# Reading a nanobody interface on an Fe2OG dioxygenase domain

An arginine stood out on this target surface, where it met a glutamate, an aspartate and a phenylalanine from the starting nanobody's CDR3 loop. The target was an Fe2OG dioxygenase domain-containing protein from Miridae, possibly just one domain of it. All the complexes were modeled, and every outcome was a prediction rather than a measurement.

Target sequence: MRYEALSDLYYLPNFITENEENFIFDKVNSAPKPKWVQLLNRRLQNWGGNPTKNGMILEPIPTWLQIFMDRIDQLDAFNDGQIKTNHVLVNEYLPGQGIMPHEDGPMFYPTIATISCGSGTVLKFERKPIQDCDTEDANDLPQNVSLYLERRSLVLVKGHLYRNYLHSIEELKSDRISTEICNLSSLDYQDGDRIDRDTRLSLTIRHALKVCKLKLRLGR

Starting nanobody: QVQLVESGGGLVQPGGSLRLSCAASGSTVSDFNMGWYRQAPGEQRESVASMARVGYIRYADSVKGRFTISRDNAKNTVALQMNSLKPEDTAVYYCHAEYFGYLIDKDYWGQGTQVTVSS

In silico complex, binder last:
């Protein structure tokens, strides 16, 4: 479903089942300790490759994760289906945790797909300064966009919302649903509801543009 | 190694001002999302102010209009100007730097500096 704030935003409630959600929690929590990176405001797992100055060296994606990537690929959301996803960032947020405004950057195809598990949150988008936008019509883009990500949902972020906005999650223990939430009509919640956060896992599924296979490098 | 060192804390009267400074070494502050956090005794650490690498600034509601975060790239520091201080601002203040690299995210903390607002 497209939303009036931007034509490049799609929200699909109940994209995964409760059993699939529990399965994701089990697999993520069973990852080897070195797969986890602990930051102040989240911990994460990086799947699909390691960055280099020449691109991402691909690594095998585990079968359990590939299943969800294949389901995303079937949506044809990445360059009209011409691109297959090859990378997943798993984030874990506890109540009160979040992520500062940022962009995912130019090393990824400008579409991201995020599956939310365990808890909802508010995802906020703030438009970059006009001089940093890649369009002459940046004034026509809304300054701010907010959406509520329910558990078990999928969000697709494309185009201008990827390239010309910074996204963030505020460090809150609960969220207030308001008319500023652009996907309110698709939610199981109503204006005025306050929802306590719980542990949230997200699978952010992307396509890294520059990839290379691991090769033995002689002399370098 | 990236290291962050806070300074400028102390005892101040209600209504007074303090300027905290966070000096970075081992990297450039302009490459990071920088933030100030505080923790009062018996409470969890809370965000006070943040500055994204690209310059966007956010403040906690409790400090809006009173606190100002700034960055000095020449001195490789981030500062927190705290005006109109209240007793509830009493806490240890920590500098935080978060790096969003391509597939490599890292963060760093300072040791903290005490701010006490008391008559």
């Amino acid at each position: 479903m497209r939303y009036e704030a931007l034509s490049d935003l799609y929200y699909l409630p109940n994209f995964i089942t409760e059993n699939e959600e529990n399965f994701i929690f089990d697999k993520v929590n069973s990852a080897p300790k070195p797969k986890w990176v602990q930051l102040l405001n989240r911990r994460l797992q990086n799947w699909g490759g390691n960055p280099t100055k020449n691109g991402m060296i691909l690594e095998p994606i585990p079968t359990w994760l590939q299943i969800f990537m294949d389901r995303i690929d079937q949506l044809d959301a990445f360059n009209d289906g011409q691109i297959k996803t090859n990378h997943v960032l798993v984030n874990e947020y506890l109540p009160g945790q979040g992520i500062m405004p940022h962009e995912d950057g130019p090393m990824f195809y400008p579409t991201i797909a995020t599956i939310s598990c365990g808890s909802g949150t508010v995802l906020k988008f703030e438009r970059k300064p006009i001089q940093d936008c890649d369009t002459e019509d940046a004034n026509d883009l809304p300054q701010n966009v907010s959406l509520y990500l329910e558990r078990r949902s999928l969000v697709l972020v494309k185009g201008h919302l990827y390239r010309n906005y910074l996204h963030s999650i505020e460090e809150l223990k609960s969220d207030r649903i308001s008319t500023e939430i652009c996907n309110l009509s698709s939610l199981d919640y109503q204006d005025g509801d306050r929802i306590d956060r719980d542990t949230r896992l997200s699978l952010t599924i992307r396509h890294a543009l520059k990839v290379c296979k691991l090769k033995l490098r002689l002399g370098r | 190694q990236v290291q962050l060192v806070e300074s400028g804390g102390g005892l101040v009267q209600p209504g007074g001002s303090l300027r905290l400074s966070c000096a970075a070494s081992g990297s450039t502050v302009s490459d990071f999302n920088m933030g100030w956090y505080r923790q009062a005794p018996g409470e969890q650490r809370e965000s006070v102010a943040s500055m994204a690498r690209v310059g966007y600034i956010r403040y906690a509601d409790s400090v809006k209009g009173r606190f100002t975060i700034s960055r000095d790239n020449a001195k490789n520091t981030v500062a927190l100007q705290m005006n109109s201080l209240k007793p509830e601002d009493t806490a240890v203040y920590y500098c935080h730097a978060e790096y969003f690299g391509y597939l490599i995210d890292k963060d760093y903390w300072g040791q903290g500096t005490q701010v006490t607002v008391s008559s």

Numbering ran sequentially along each chain, without an antibody scheme, making that target arginine R42. Each mutant was made from, and compared with, the best design so far, called the baseline.

## The CDR3 loop

The first replacement was K106S, at a binder lysine that only grazed target L39. The thing to know about K106S was that it left the predicted interaction about the same, so it was not kept. Serine also grazed L39, while binder Y56 exchanged a hydrogen bond to the target's R127 backbone for contact with P101. The lysine probably contributed little.

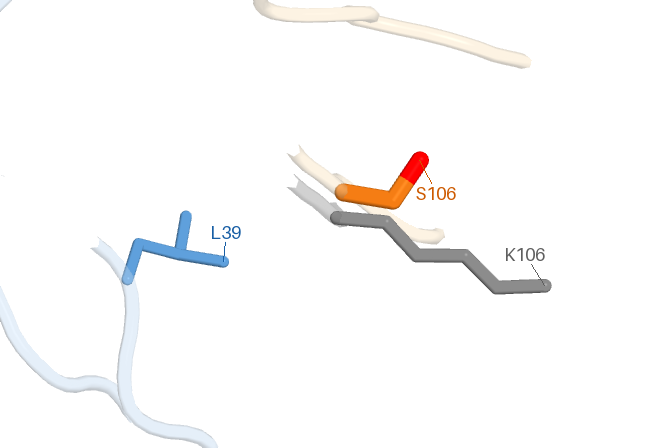
K106S beside target L39, with the old side chain in gray, the new one in orange and the target in blue. In every panel, a dashed line is a polar contact in that particular model; only those that persist from model to model count as bonds in the text.

L103K put a charge in place of a binder leucine that nestled against target P51, M56, H87 and F108. As for this mutant, it ended up binding worse in the prediction and was dropped. Its modeled position was too uncertain to assign contacts. A plausible reason was the cost of stripping water from lysine on a largely nonpolar patch.

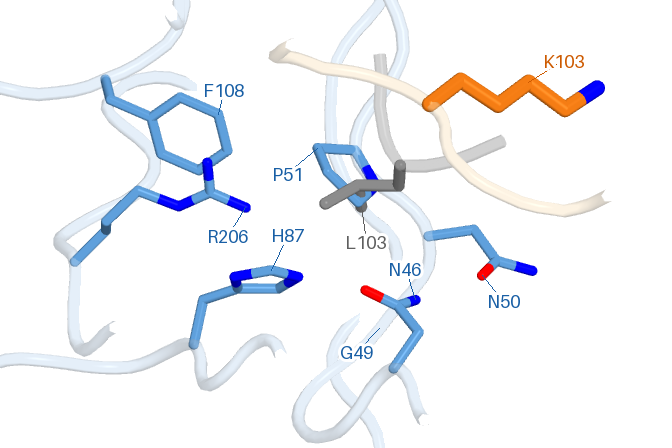
L103K with nearby target residues, including P51, H87 and F108.

Next door, Y102R replaced a binder tyrosine that lay against target M107 and F108. Versus the baseline, Y102R was predicted to bind worse, and the tyrosine stayed. This mutant could not be placed reliably either, although a long, charged side chain seemed a poor partner for methionine and phenylalanine.

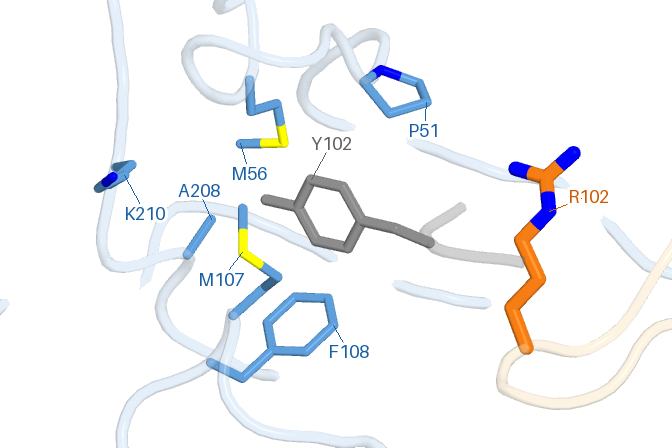
Y102R laid onto the earlier design's pose, near target M107, F108 and K210.

Y102G removed that same ring from target M107 and F108, leaving no side chain. This mutant's predicted grip on the target was far tighter than before, and it became the baseline. Glycine hardly reached either residue, but binder L103 gained contact with target M107, I104 with target N46, and N33 formed a hydrogen bond to the target's P101 backbone. Binder Y37 lost its hydrogen bonds to target N41 and E171, and binder D105 left target L44. Less bulk, or glycine's greater backbone freedom, may have let the neighboring side chains settle better.

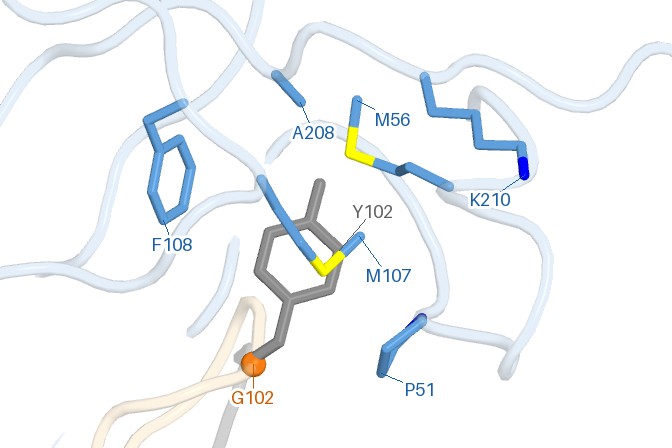
Y102G with target P51, M56, M107 and F108.

## CDR1 and the target's M100

N33A shortened a CDR1 asparagine that touched target M100 and made that hydrogen bond to P101. The computed change in binding was a large increase, so N33A joined Y102G in the baseline. Alanine kept the M100 contact without the bond. Binder Y37 regained its hydrogen bond to target E171, while binder R45 and A52 met target L40 and P101, respectively. A small nonpolar group probably suited the methionine better, and a hydrogen bond need not repay the cost of burying a polar group.

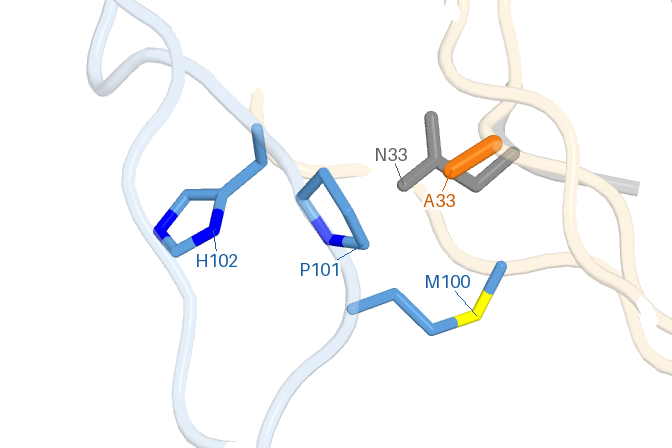
N33A with target M100, P101 and H102.

## Along CDR3 and CDR2

K106S came up again on this baseline, where the binder lysine still only skimmed target L39. Predicted affinity was neither raised nor lowered appreciably, and lysine stayed. Serine made the same marginal contact, again suggesting that little depended on this side chain.

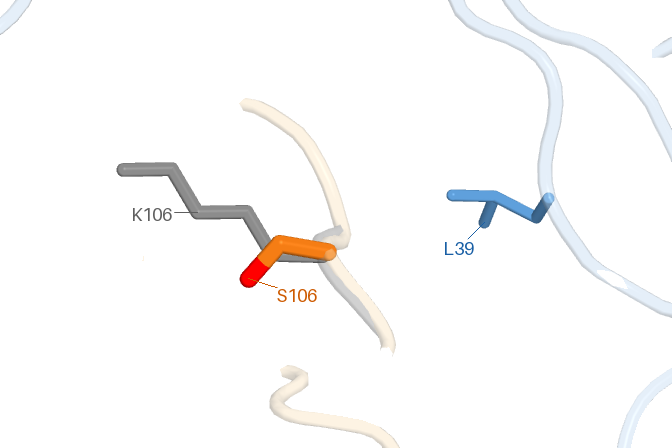
K106S next to target L39.

In CDR2, R58L replaced an arginine that leaned on target P101 and hydrogen-bonded to S168. The replacement left the modeled interaction essentially alone and was not adopted. Leucine preserved the proline contact but could not make the bond, which was apparently worth little or was offset by nonpolar contact.

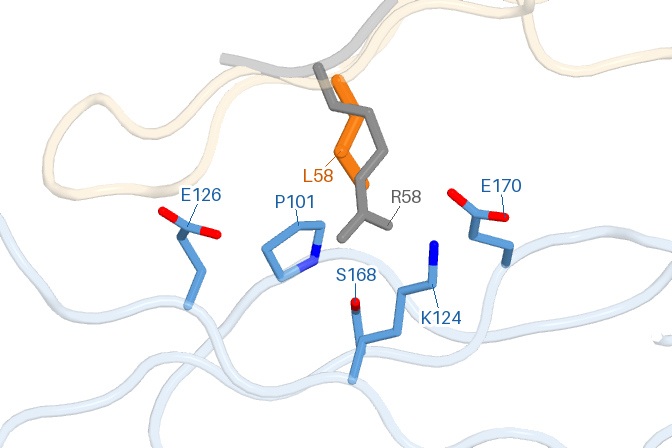
R58L with target P101, E126, S168 and E170.

K106R kept the positive charge at the binder position that brushed target L39. With this replacement, the binder was predicted to bind about as well as before, so the baseline stood. Arginine reached target V37, and binder D105 regained target L44. Like serine, arginine seemed merely tolerated, despite the added contacts.

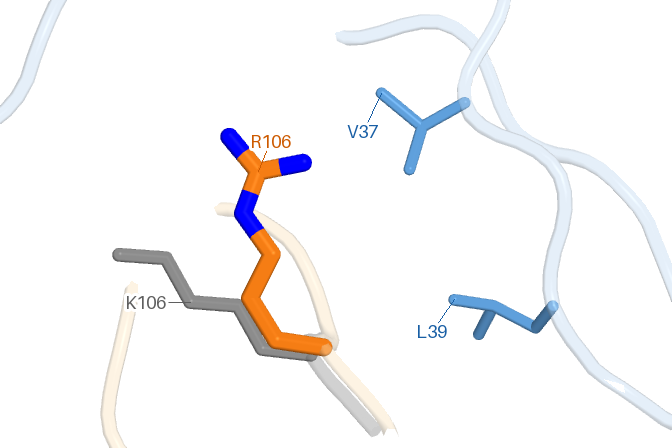
K106R with target V37 and L39.

S50I enlarged a CDR2 serine that by now scarcely reached target M100 and P101. Versus the baseline, S50I bound about equally well in the prediction and was set aside. Isoleucine rested against both residues, but binder R58 lost its own contact with P101. The gain and loss may have canceled.

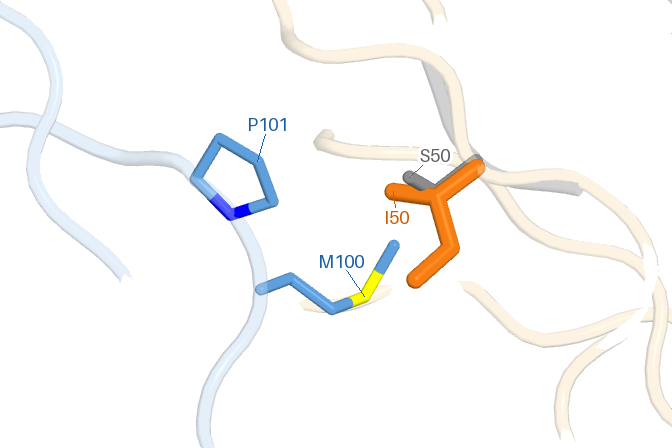
S50I with target M100 and P101.

R53D reversed the charge of a CDR2 arginine that formed a salt bridge with target E103. The mutant's modeled grip was no tighter or looser than before, and arginine was retained. Aspartate sat near the like-charged E103, while binder Y56 gained target P129 and binder A52 lost target P101. These contacts did not explain the tolerance, though water can screen exposed charges.

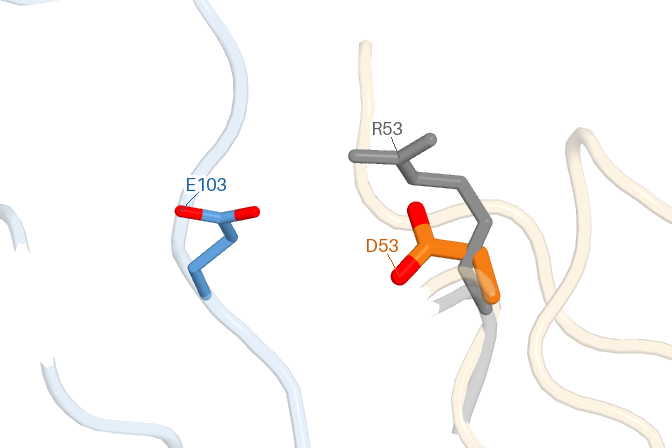
R53D beside target E103.

## CDR3 around the target's R42

E98H replaced a binder glutamate that formed a salt bridge with target R42. The predicted change in binding was a large decrease, and the mutant was discarded. Histidine touched target M100 instead. Other contacts shifted, with gains including a hydrogen bond from the binder's G102 backbone to target R206, and losses at target L40, N46 and L166. The likeliest cause was that a mostly neutral histidine could not stand in for the negative charge facing R42.

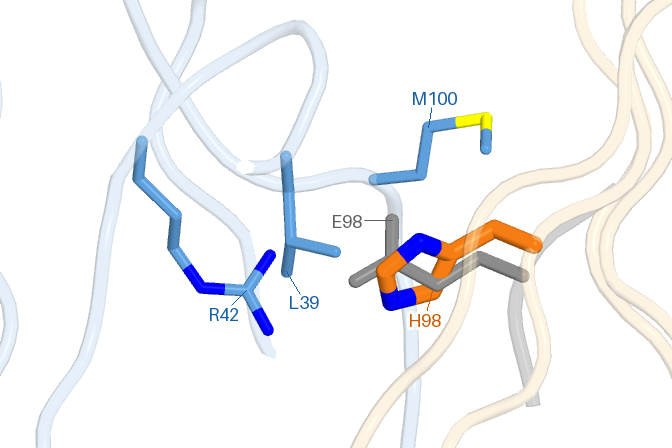
E98H with target L39, R42 and M100.

The next mutant combined G101M, D105P and K106S. In the baseline, binder G101 just brushed target M107, D105 formed a salt bridge with target R42, and K106 grazed target L39. Considered together, the replacements raised the predicted affinity, and all three were carried forward.

Binder M101 lay across target E103, G105 and P106, while binder P105 gave up the salt bridge and met target L44 and L89. S106 remained marginal, and binder L103 lost contact with target M107. The new packing, perhaps with a loop stiffened by proline, probably outweighed the losses. K106S had twice been neutral alone, but neither of the other replacements was isolated, so neither could take individual credit.

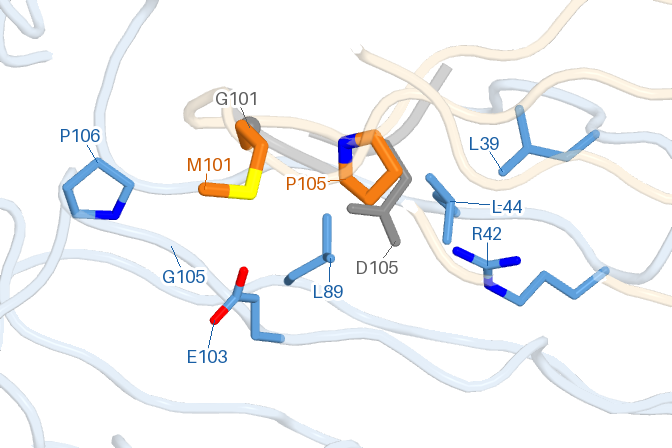
D105P and G101M with target R42, L44, L89, E103, G105 and P106.

F100D exchanged a binder phenylalanine, seated against target I99 and H102, for a short acid. It greatly weakened the predicted interaction and was not kept. Aspartate still touched H102 but no longer reached I99. Losing the ring's broad nonpolar face, and perhaps partly burying a charge, offered a likely explanation.

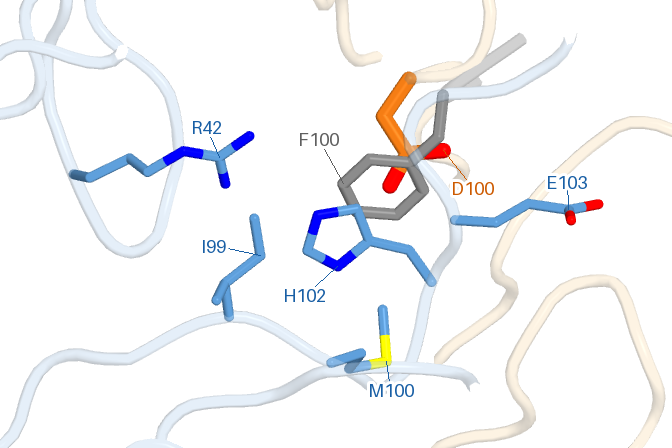
F100D with target R42, I99, H102 and E103.

## The CDR2 face and the CDR3 tip

Y56R replaced a CDR2 tyrosine that spanned target P101, E126 and L166. This binder ended up with worse predicted binding, so tyrosine remained. Arginine kept contact with E126 and L166 and added a salt bridge to E126, but lost P101. An aromatic ring against proline was probably worth more here than the new charge pair.

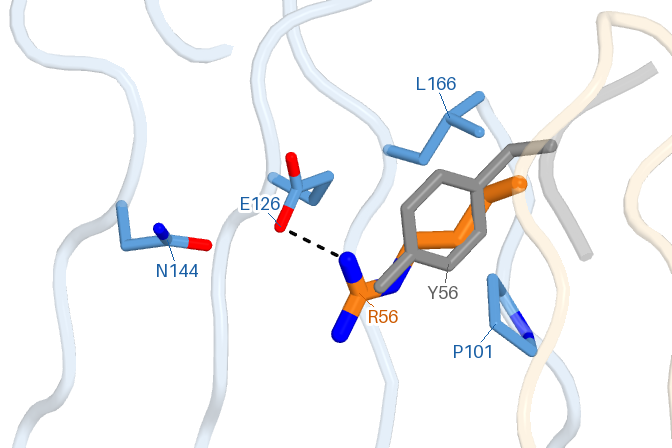
Y56R with target P101, E126 and L166.

L103I moved the branch point of the binder leucine that touched target P51, M56, H87 and F108. Versus the baseline, it was predicted to bind about equally well, and leucine stayed. Isoleucine traded M56 for target M107 and kept the rest. Alongside L103K, this suggested that nonpolar character mattered more than exact shape.

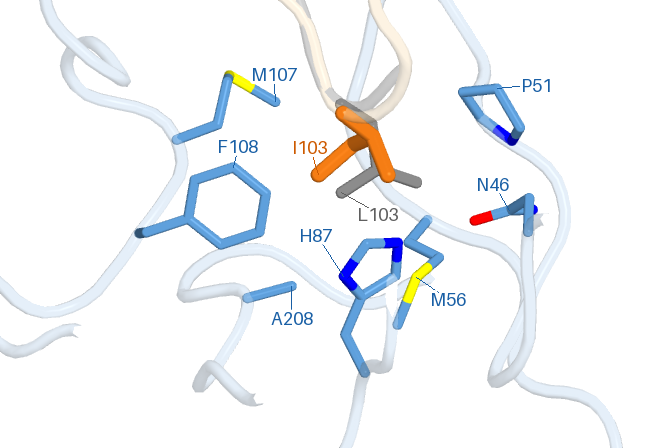
L103I with target P51, M56, H87, M107 and F108.

R53T, Y56E and G102D were made together. Binder R53 had paired with target E103, Y56 had covered target P101, E126 and L166, and G102 had lightly touched target M107 and F108. The mutant's predicted grip was looser than before, and none of its replacements was kept.

Binder T53 found no stable partner, E56 retained target P101 but sat near the like-charged E126, and D102 made only faint contact. Binder Y37 and R45 also lost target E171 and L40, respectively. Repulsion and the missing ring at position 56 were plausible causes, as was the loss of glycine, but their effects could not be separated.

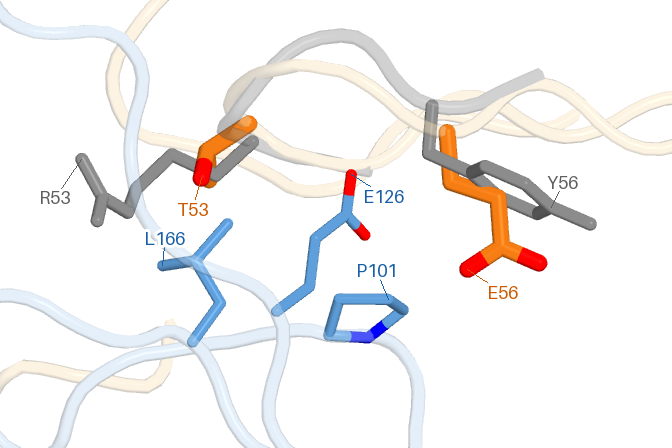
Y56E and R53T with target P101, E126 and L166, with the old binder laid onto the new pose.

## The whole interface

The best design carried N33A, G101M, Y102G, D105P and K106S. It was predicted to bind far better than the starting nanobody, and its interface was modeled with confidence.

Final nanobody: QVQLVESGGGLVQPGGSLRLSCAASGSTVSDFAMGWYRQAPGEQRESVASMARVGYIRYADSVKGRFTISRDNAKNTVALQMNSLKPEDTAVYYCHAEYFMGLIPSDYWGQGTQVTVSS

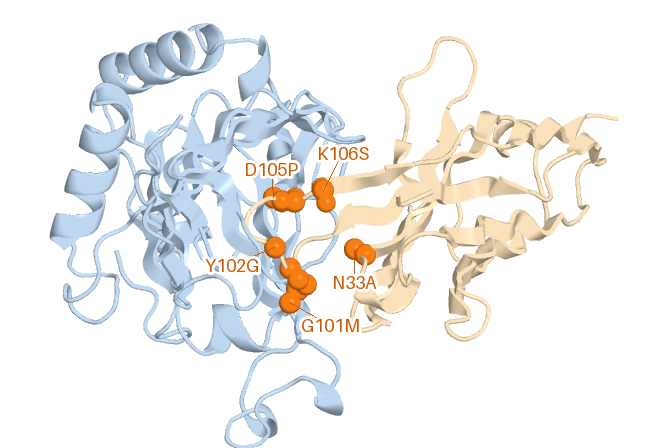
The final complex, with the target in pale blue, the binder in pale orange and the side chains that differ from the start as orange spheres.

The predictions favored a largely nonpolar CDR3 with an acidic anchor: binder E98 facing target R42, an aromatic F100 against target I99 and H102, and leucine or isoleucine at 103 against target P51, H87 and F108. They also favored small residues, with glycine at binder 102 and alanine at 33, plus methionine at 101 and proline at 105 in combination. In CDR2, they preferred tyrosine at 56. Binder Y37, R45, H96 and W109 gathered around target L40, but their importance was never tested.

Binder positions 50, 53, 58 and 106 tolerated the single replacements tried, without predicted benefit. The changes to avoid, according to the predictions, were removing the acid at 98 and introducing charge at 56, 100, 102 or 103, where the target offered mainly nonpolar partners.